# Mutating a minibinder against a PTS nitrogen regulatory IIA component

The target was the nitrogen regulatory IIA component of the PTS system from Propionispira, or possibly one domain of it.

Target sequence: MDISSILDKKNIILAMQSKEKSDAFFELAQCFKENNIITDVKGYVEDVLKREAEFSTGIGYGIAIPHAKSKYVKTTAIAVGKLAHNIVYDSIDNEPVRILFMIAVPENGNDAHLKILNKLARKFMDENFRKNILAAENEDFMFEALRIF

Starting minibinder: MEETEEEYEERLFDEVFEKVYPILKEMFGDKASEDKLVFLTILVIMQGIPYGIENLDREVVERLVKEIESR

Folding the sequences together gives this model.
């Protein structure tokens, strides 16, 4: 599964004003709602928070990958948010999160989200890739950085 | 047979993933969903970067998993 096939520029936010984890999930979920990816913002965010409570999706380097299978998701998609303010996320390296890759997955979906997680992690190993996405100043640059992967 | 640095890193990640994932599957058996196993494998690999991820062996993997779960 290609990241560019499930990412829409409309689901990229470069200056998220959220100051805590749950607000950030709501902000990104609103993008999914407006782009007809999910049917219910509150229900979807509750599913993501439930998954997040099992163990944090903060993978380090300022990056987190909140995700959940949810009955409120129509189709697999990614939303990307850069935070205007770093938030406390309980990331594995104890650093604040600056960027979120939220993955929406239908409840009866196949294992496609596992391939997405794997592909993202593979790219996050690359220091230059991490540097580019953290430095992206507009949605076009962010989309192009993610599209070539 | 020359790879770019980027191609090498992607191949190395895939090779290490296939090495680590079975160890976690053994540790958790049916107690962990596929999502948990995949995500923990990723976390272990990301935590292994300072060691060089090619150096992750069973002992190091088991230690990192216990550290992750103790949080």
């Amino acid at each position: 599964m290609d990241i560019s096939s499930i990412l829409d520029k409309k689901n990229i936010i470069l200056a998220m004003q959220s100051k805590e984890k749950s607000d950030a999930f709501f902000e990104l979920a609103q993008c999914f709602k407006e782009n007809n990816i999910i049917t219910d913002v509150k229900g979807y965010v509750e599913d993501v928070l439930k998954r997040e409570a099992e163990f944090s999706t903060g993978i380090g380097y300022g990056i987190a990958i909140p995700h959940a299978k949810s009955k409120y998701v129509k189709t697999t998609a990614i939303a990307v948010g850069k935070l205007a303010h770093n938030i406390v996320y309980d990331s594995i390296d104890n650093e604040p999160v600056r960027i979120l890759f939220m993955i929406a997955v239908p409840e009866n979906g196949n294992d496609a989200h596992l391939k997405i997680l794997n592909k993202l992690a593979r790219k996050f190993m690359d220091e230059n890739f991490r540097k580019n996405i953290l430095a992206a100043e507009n949605e076009d640059f962010m989309f192009e950085a993610l599209r070539i992967f | 047979m020359e790879e770019t640095e980027e191609e090498y890193e992607e191949r190395l990640f895939d090779e290490v993933f296939e090495k680590v994932y079975p160890i976690l599957k053994e540790m958790f058996g049916d107690k962990a969903s596929e999502d948990k196993l995949v995500f923990l494998t990723i976390l272990v690999i990301m935590q292994g970067i300072p060691y060089g991820i090619e150096n992750l062996d069973r002992e190091v993997v088991e230690r990192l998993v216990k550290e992750i779960e103790s949080r």

All structures and binding outcomes here are predictions from modelled interfaces, not measurements.

## Isoleucine in place of Lys36

The starting design served as the first template, the running best against which variants were compared. Its Lys36, in helix 2, lay against the target's Phe55. Isoleucine here was predicted to be neutral and was not kept. It touched the target's Arg51 instead, suggesting that neither contact was decisive.

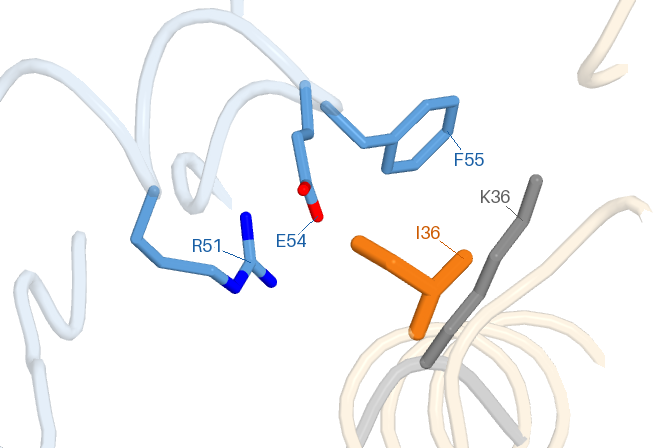
Isoleucine (orange) in place of Lys36 (gray), with target residues Arg51, Glu54 and Phe55 (blue). Each close-up shows one of several predicted models, with close polar atoms joined by dashes; the text counts only contacts that most of the models share.

## Methionine in place of Phe39, lysine in place of Leu43, leucine in place of Ile49

All three mutations lay in binder helix 2. Phe39 sat among the target's Phe55, Thr57, Ile59, Ile65, His67 and Leu117. Leu43 touched target Phe55 and Ile59, while Ile49 touched Tyr61 and Met125.

The modelled interface improved greatly, and this variant became the template. Met39 retained the old partners except Ile59, and Leu49 changed none. Lys43 added contact with target Ile92 and a hydrogen bond to the Ser56 backbone. Lysine can lay its hydrocarbon stem along a nonpolar surface while its tip reaches a carbonyl, which may have helped, but no mutation was tested alone.

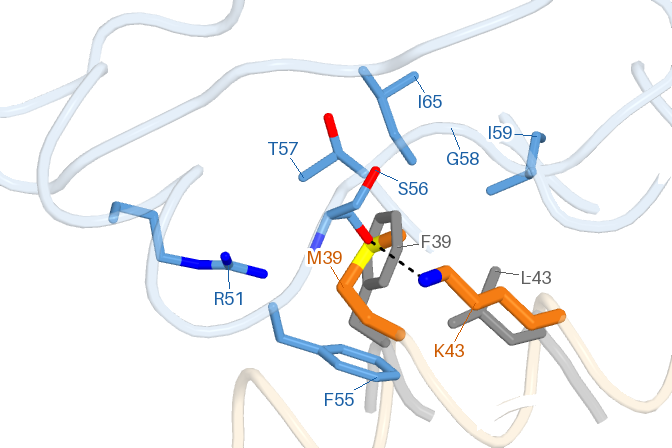
Methionine in place of Phe39 and lysine in place of Leu43, with target residues including Phe55, Ser56, Thr57 and Ile59.

## Glutamate in place of Ile68

In the template, Ile68 of helix 3 contacted the target's Phe55 and Ile92. Glutamate made no appreciable difference in silico and was set aside. It retained only Ile92, so a hydrophobic side chain seemed dispensable here.

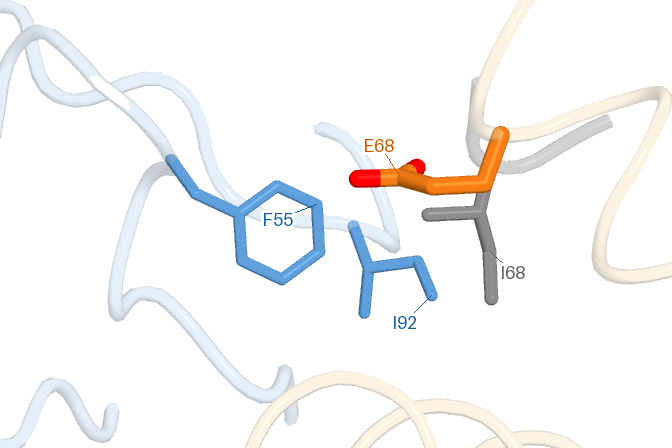
Glutamate in place of Ile68, with target Phe55 and Ile92.

## Asparagine in place of Arg71

The binder's C-terminal Arg71 hydrogen-bonded to the target's Asn94 and the backbone of Ser91. The mutation was predicted to be neutral, and the template stood. Asparagine lost those bonds and only grazed target Ile92. Exposed bonds at a chain end often contribute little, since water can replace them.

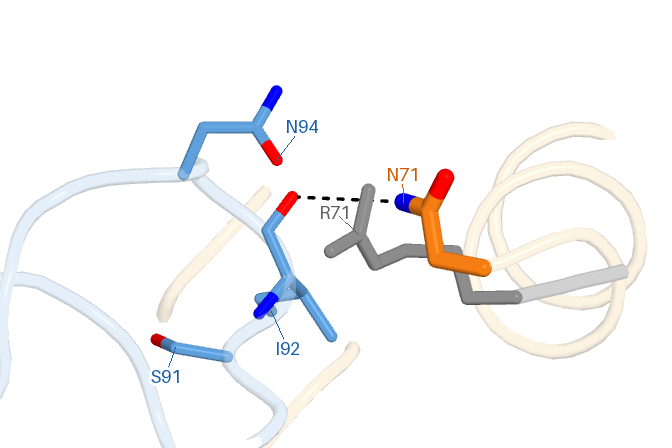
Asparagine in place of Arg71, with target Ser91, Ile92 and Asn94.

## Methionine in place of Phe13, serine in place of Met46, leucine in place of Arg71

Binder Phe13, in helix 1, covered the target's Ala121, Arg122 and Met125. Met46, in helix 2, nestled against target Ile59, Tyr61, Phe124 and Met125, and Arg71 made the terminal hydrogen bonds.

This variant underperformed badly in silico and was discarded. Met13 lost target Ala121, and Leu71 had no lasting partner. Ser46 hydrogen-bonded to the target's Ile59 backbone but gave up the nonpolar contacts with Ile59, Tyr61 and Phe124. Since Arg71 had been replaceable, lost packing at 13 or 46 was the likelier cause.

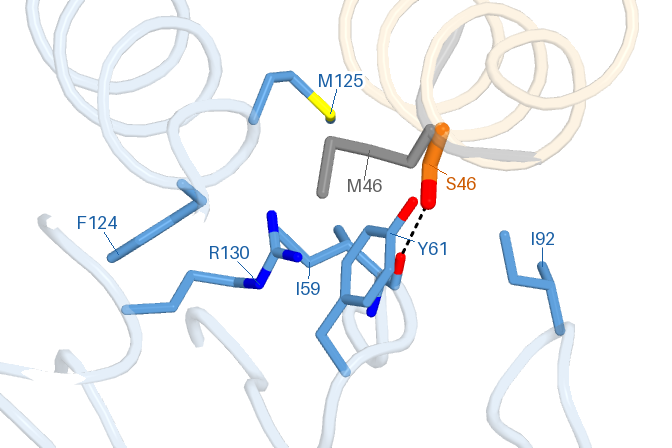
Serine in place of Met46, with target residues including Ile59, Tyr61, Phe124 and Met125.

## Arginine in place of Lys36, proline in place of Leu49, glycine in place of Glu69

In binder helix 2, Lys36 touched the target's Phe55, and Leu49 its Tyr61 and Met125. Glu69, in helix 3, just brushed Phe55.

The combination was predicted to be deleterious and was dropped. Arg36 still reached Phe55, but Pro49 and Gly69 held no steady contact, and binder Ile53 lost target Met125. Proline may have both removed packing and disturbed the helix, though glycine also weakens helices.

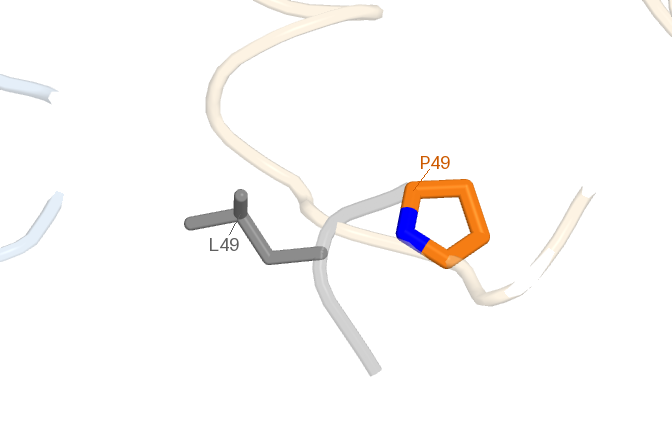
Proline in place of Leu49, with the old binder laid onto the new pose and no target residue near enough to draw.

## Valine in place of Ile53

Ile53, in a binder loop, rested on the target's Met125. Shortening it to valine left the modelled interface about as good, and the template was retained. Valine scarcely reached Met125, but binder Leu12 picked up that contact, perhaps compensating.

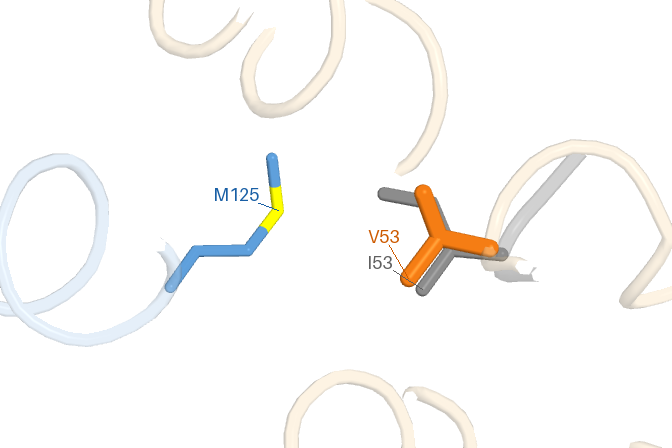
Valine in place of Ile53, with target Met125.

## Phenylalanine in place of Met39, tryptophan in place of both Ile42 and Lys43

Along binder helix 2, Met39 occupied the patch around target Phe55 and His67, and Ile42 met Ile59, Leu117 and Ala121. Lys43 touched target Phe55, Ile59 and Ile92 and bonded to the Ser56 backbone.

The modelled interface deteriorated, so none of these was kept. Phe39 regained target Ile59, and Trp43 hydrogen-bonded to the Gly58 backbone instead of Ser56. Trp42 left Ile59 and Leu117, reaching Asn118, Arg122 and Met125, while binder Val38 lost target Leu114 and Leu117. The bulky rings may have kept the helix from seating closely, despite their new contacts.

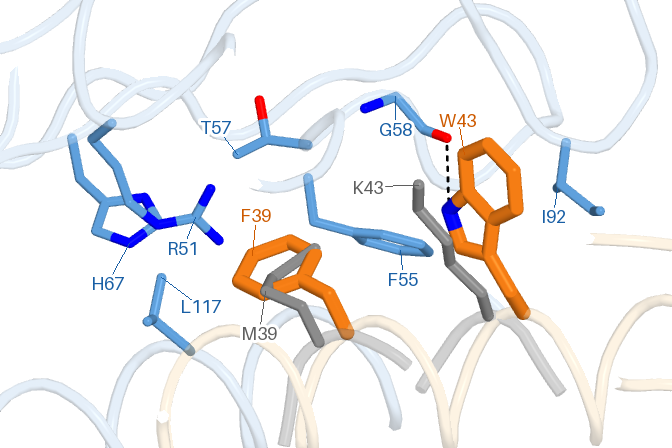
Phenylalanine in place of Met39 and tryptophan in place of Lys43, with target residues including Phe55, Gly58, His67 and Ile92.

## Serine in place of Asp14, histidine in place of Phe17, arginine in place of Ile42

In binder helix 1, Asp14 formed a salt bridge with target Arg122, and Phe17 touched Asn118. Ile42, in helix 2, faced target Ile59, Leu117 and Ala121.

The variant was predicted to be strongly deleterious and was rejected. Its placement was too uncertain for contacts to be read. Burying arginine against nonpolar residues is a plausible cause, but the other mutations could have contributed.

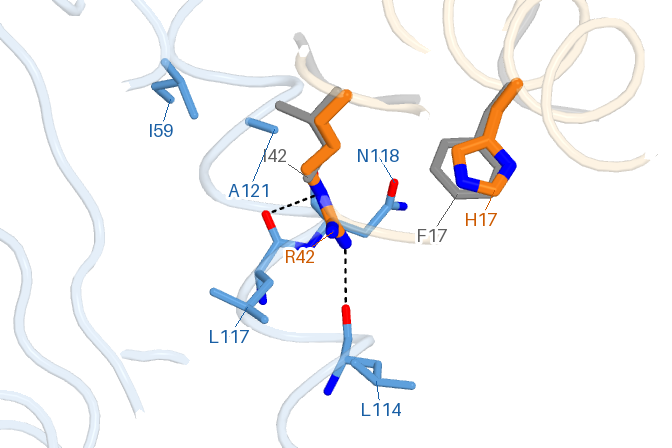
Arginine in place of Ile42 and histidine in place of Phe17, with target residues including Ile59, Leu117, Asn118 and Ala121.

## Methionine in place of Glu9, valine in place of Ile53, lysine in place of Glu69

Binder Glu9, in helix 1, sat near the like-charged target Asp126. Ile53 touched target Met125, and Glu69 skimmed Phe55.

In silico, this variant merely matched the template, which stayed. Met9 removed the charge pairing and contacted target Met125, Val53 largely withdrew from it, and Lys69 had no stable partner. These peripheral changes were probably minor, or cancelled out.

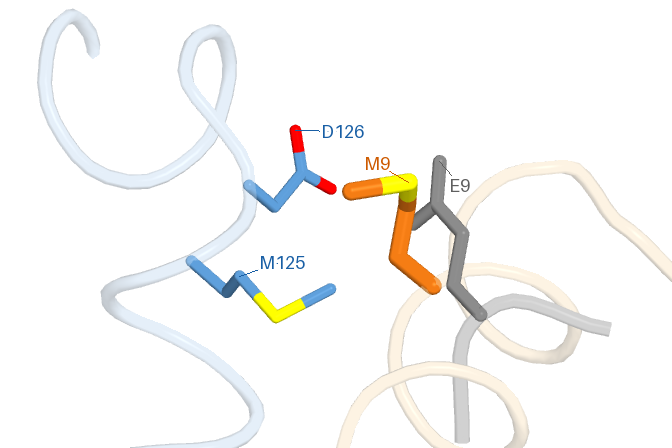
Methionine in place of Glu9, with target Met125 and Asp126.

## Glutamate in place of Asp14

The binder's Asp14 paired with the target's Arg122. Lengthening it to glutamate was predicted to be neutral and was not adopted. The salt bridge survived, presumably because flexible arginine could accommodate either acid.

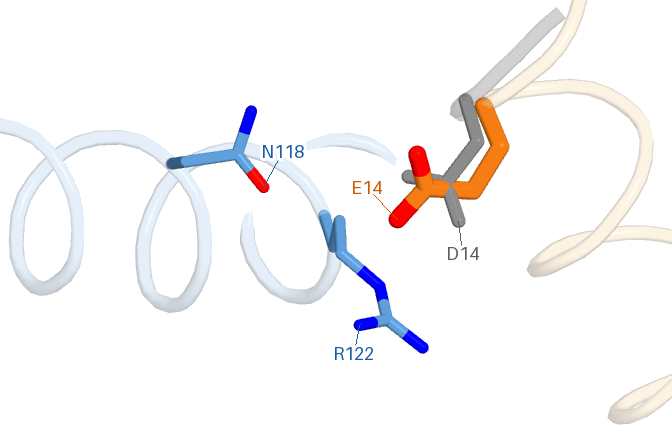
Glutamate in place of Asp14, with target Asn118 and Arg122.

## Lysine in place of Glu10, Met39 and Glu69

Binder Glu10, in helix 1, lay against target Arg122. Met39 contacted target Phe55, Thr57, Ile65, His67 and Leu117, while Glu69 was marginal.

The modelled interface deteriorated sharply, and the variant was abandoned. No reliable binding geometry emerged. Lys69 had appeared in a neutral variant, so suspicion fell on the others: Lys39 would bring charge into a largely nonpolar site, and Lys10 would face the positive Arg122.

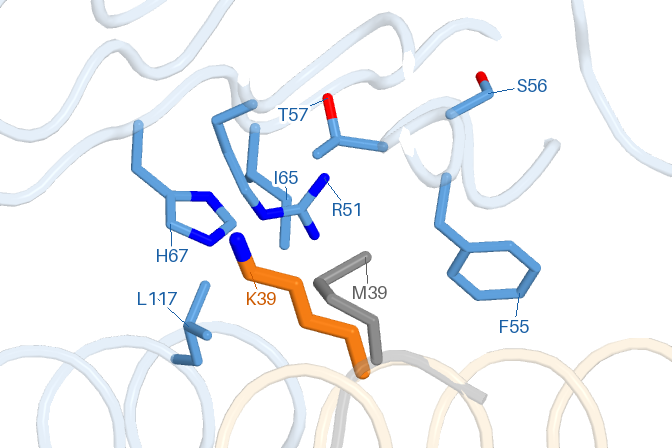
Lysine in place of Met39, with the variant laid onto the earlier design's pose and target residues including Phe55, Ile65, His67 and Leu117.

## Phenylalanine in place of Met46

Binder Met46 contacted the target's Ile59, Tyr61, Phe124 and Met125, and its backbone hydrogen-bonded to Tyr61. Phenylalanine was predicted to be beneficial, giving a new template. It preserved these interactions and added target Ala121. The larger, rigid ring probably filled this hydrophobic, partly aromatic pocket more completely.

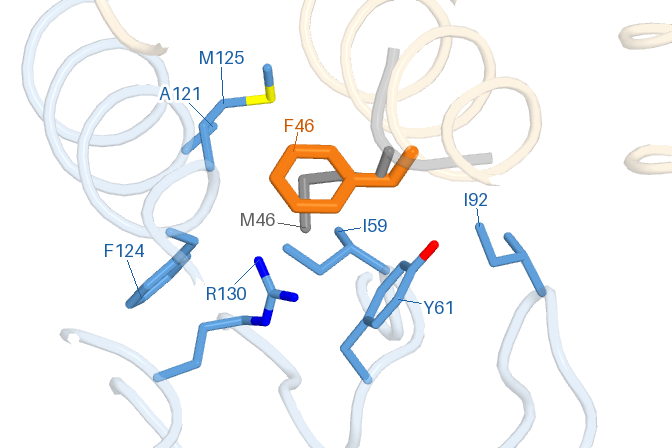
Phenylalanine in place of Met46, with target residues including Ile59, Tyr61, Ala121, Phe124 and Met125.

## Glutamine in place of Leu49

The binder's Leu49 leaned on target Tyr61 and Met125. With glutamine there, the variant underperformed in silico and was not kept. Gln49 still touched Met125 and hydrogen-bonded to Tyr61, but the bond from binder Phe46's backbone to Tyr61 disappeared. The new bond apparently could not repay that loss and the reduced nonpolar cover.

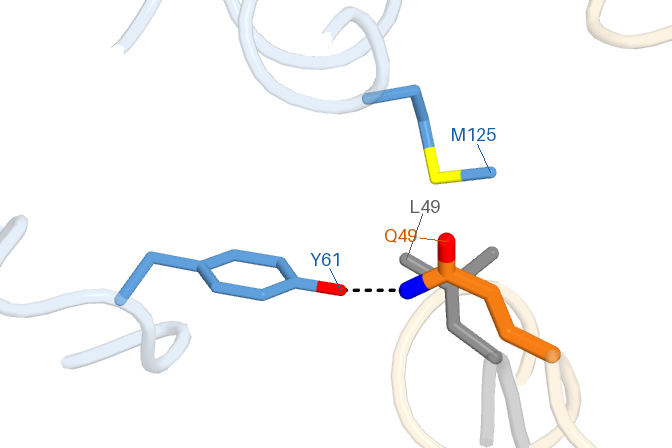
Glutamine in place of Leu49, with target Tyr61 and Met125.

## Tyrosine in place of Phe13

Binder Phe13 spanned the target's Ala121, Arg122 and Met125. Tyrosine left the modelled interface no better or worse, so phenylalanine stayed. The ring held its partners and the hydroxyl bonded to target Asn118, perhaps only offsetting its lost bonds to water.

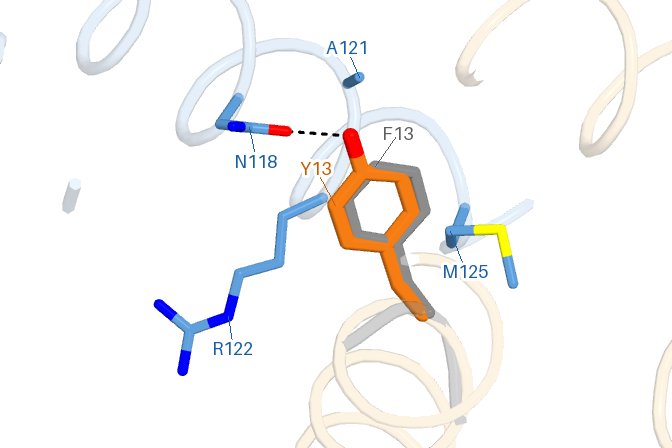
Tyrosine in place of Phe13, with target Asn118, Ala121, Arg122 and Met125.

## Tyrosine in place of Phe28

Phe28, in binder helix 1, had no persistent target contact. The mutation was predicted to be neutral and was left out. Tyrosine made none either, as expected away from the interface.

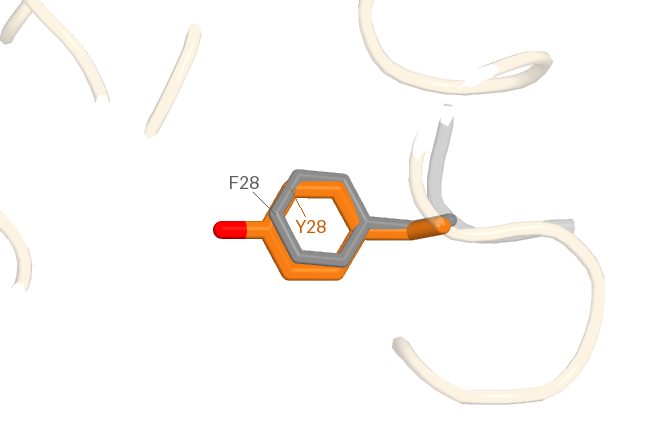
Tyrosine in place of Phe28, with no target residue near enough to draw.

## Lysine in place of Arg71

In this template, Arg71 touched target Ile92 and hydrogen-bonded to its backbone and to Asn94. Lysine performed comparably in silico and was not carried forward. It kept the Ile92 interactions but lost Asn94, again suggesting a tolerant terminus.

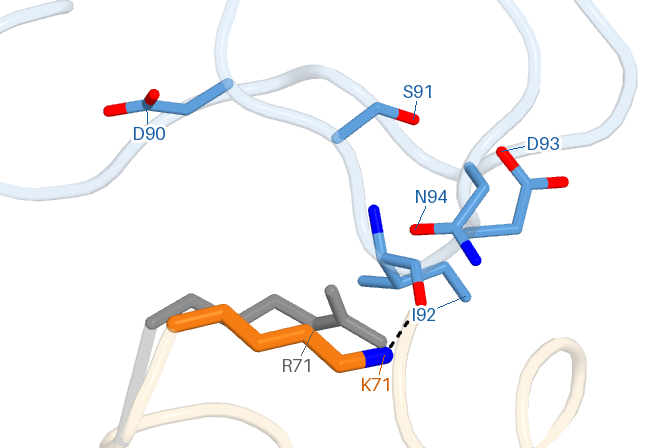
Lysine in place of Arg71, with the target loop from Asp90 to Asn94.

## The best design and what the target favors

The best design carried Met39, Lys43, Leu49 and Phe46. It far outperformed the starting design in silico, and its interface was confidently predicted.

Final sequence: MEETEEEYEERLFDEVFEKVYPILKEMFGDKASEDKLVMLTIKVIFQGLPYGIENLDREVVERLVKEIESR

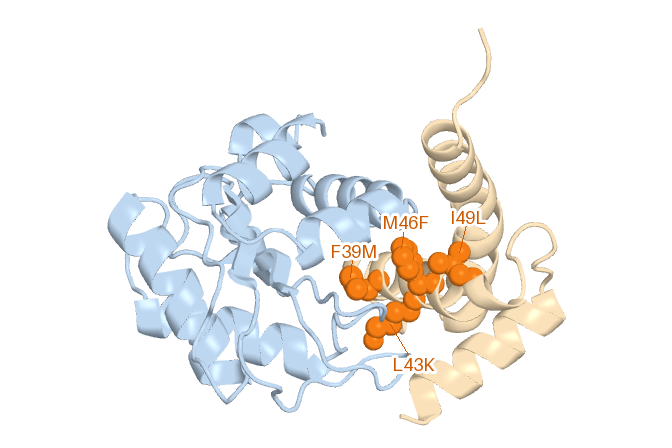
The final complex, with the target pale blue, the binder pale orange and side chains that differ from the start as orange spheres.

The predictions favored a largely hydrophobic face on binder helix 2. The clearest preferences were phenylalanine at 46, in the target pocket around Tyr61 and Phe124, and a nonpolar residue such as leucine at 49. Met39 and Lys43, which reached the target's Ser56 backbone, were favored as a set with Leu49. Ile42 remained against target Ile59, Leu117 and Ala121.

On binder helix 1, either phenylalanine or tyrosine suited position 13, and either acid at 14 paired with target Arg122. Binder positions 28, 36, 53, 68 and 71 tolerated substitution.

The predictions disfavored glutamine at binder position 49. With less certainty, because the mutations came in groups, they also argued against positive charge at 10, 39 or 42, tryptophans at 42 and 43, serine at 46 and proline at 49. Extra hydrogen bonds were not expected to make up for lost hydrophobic packing.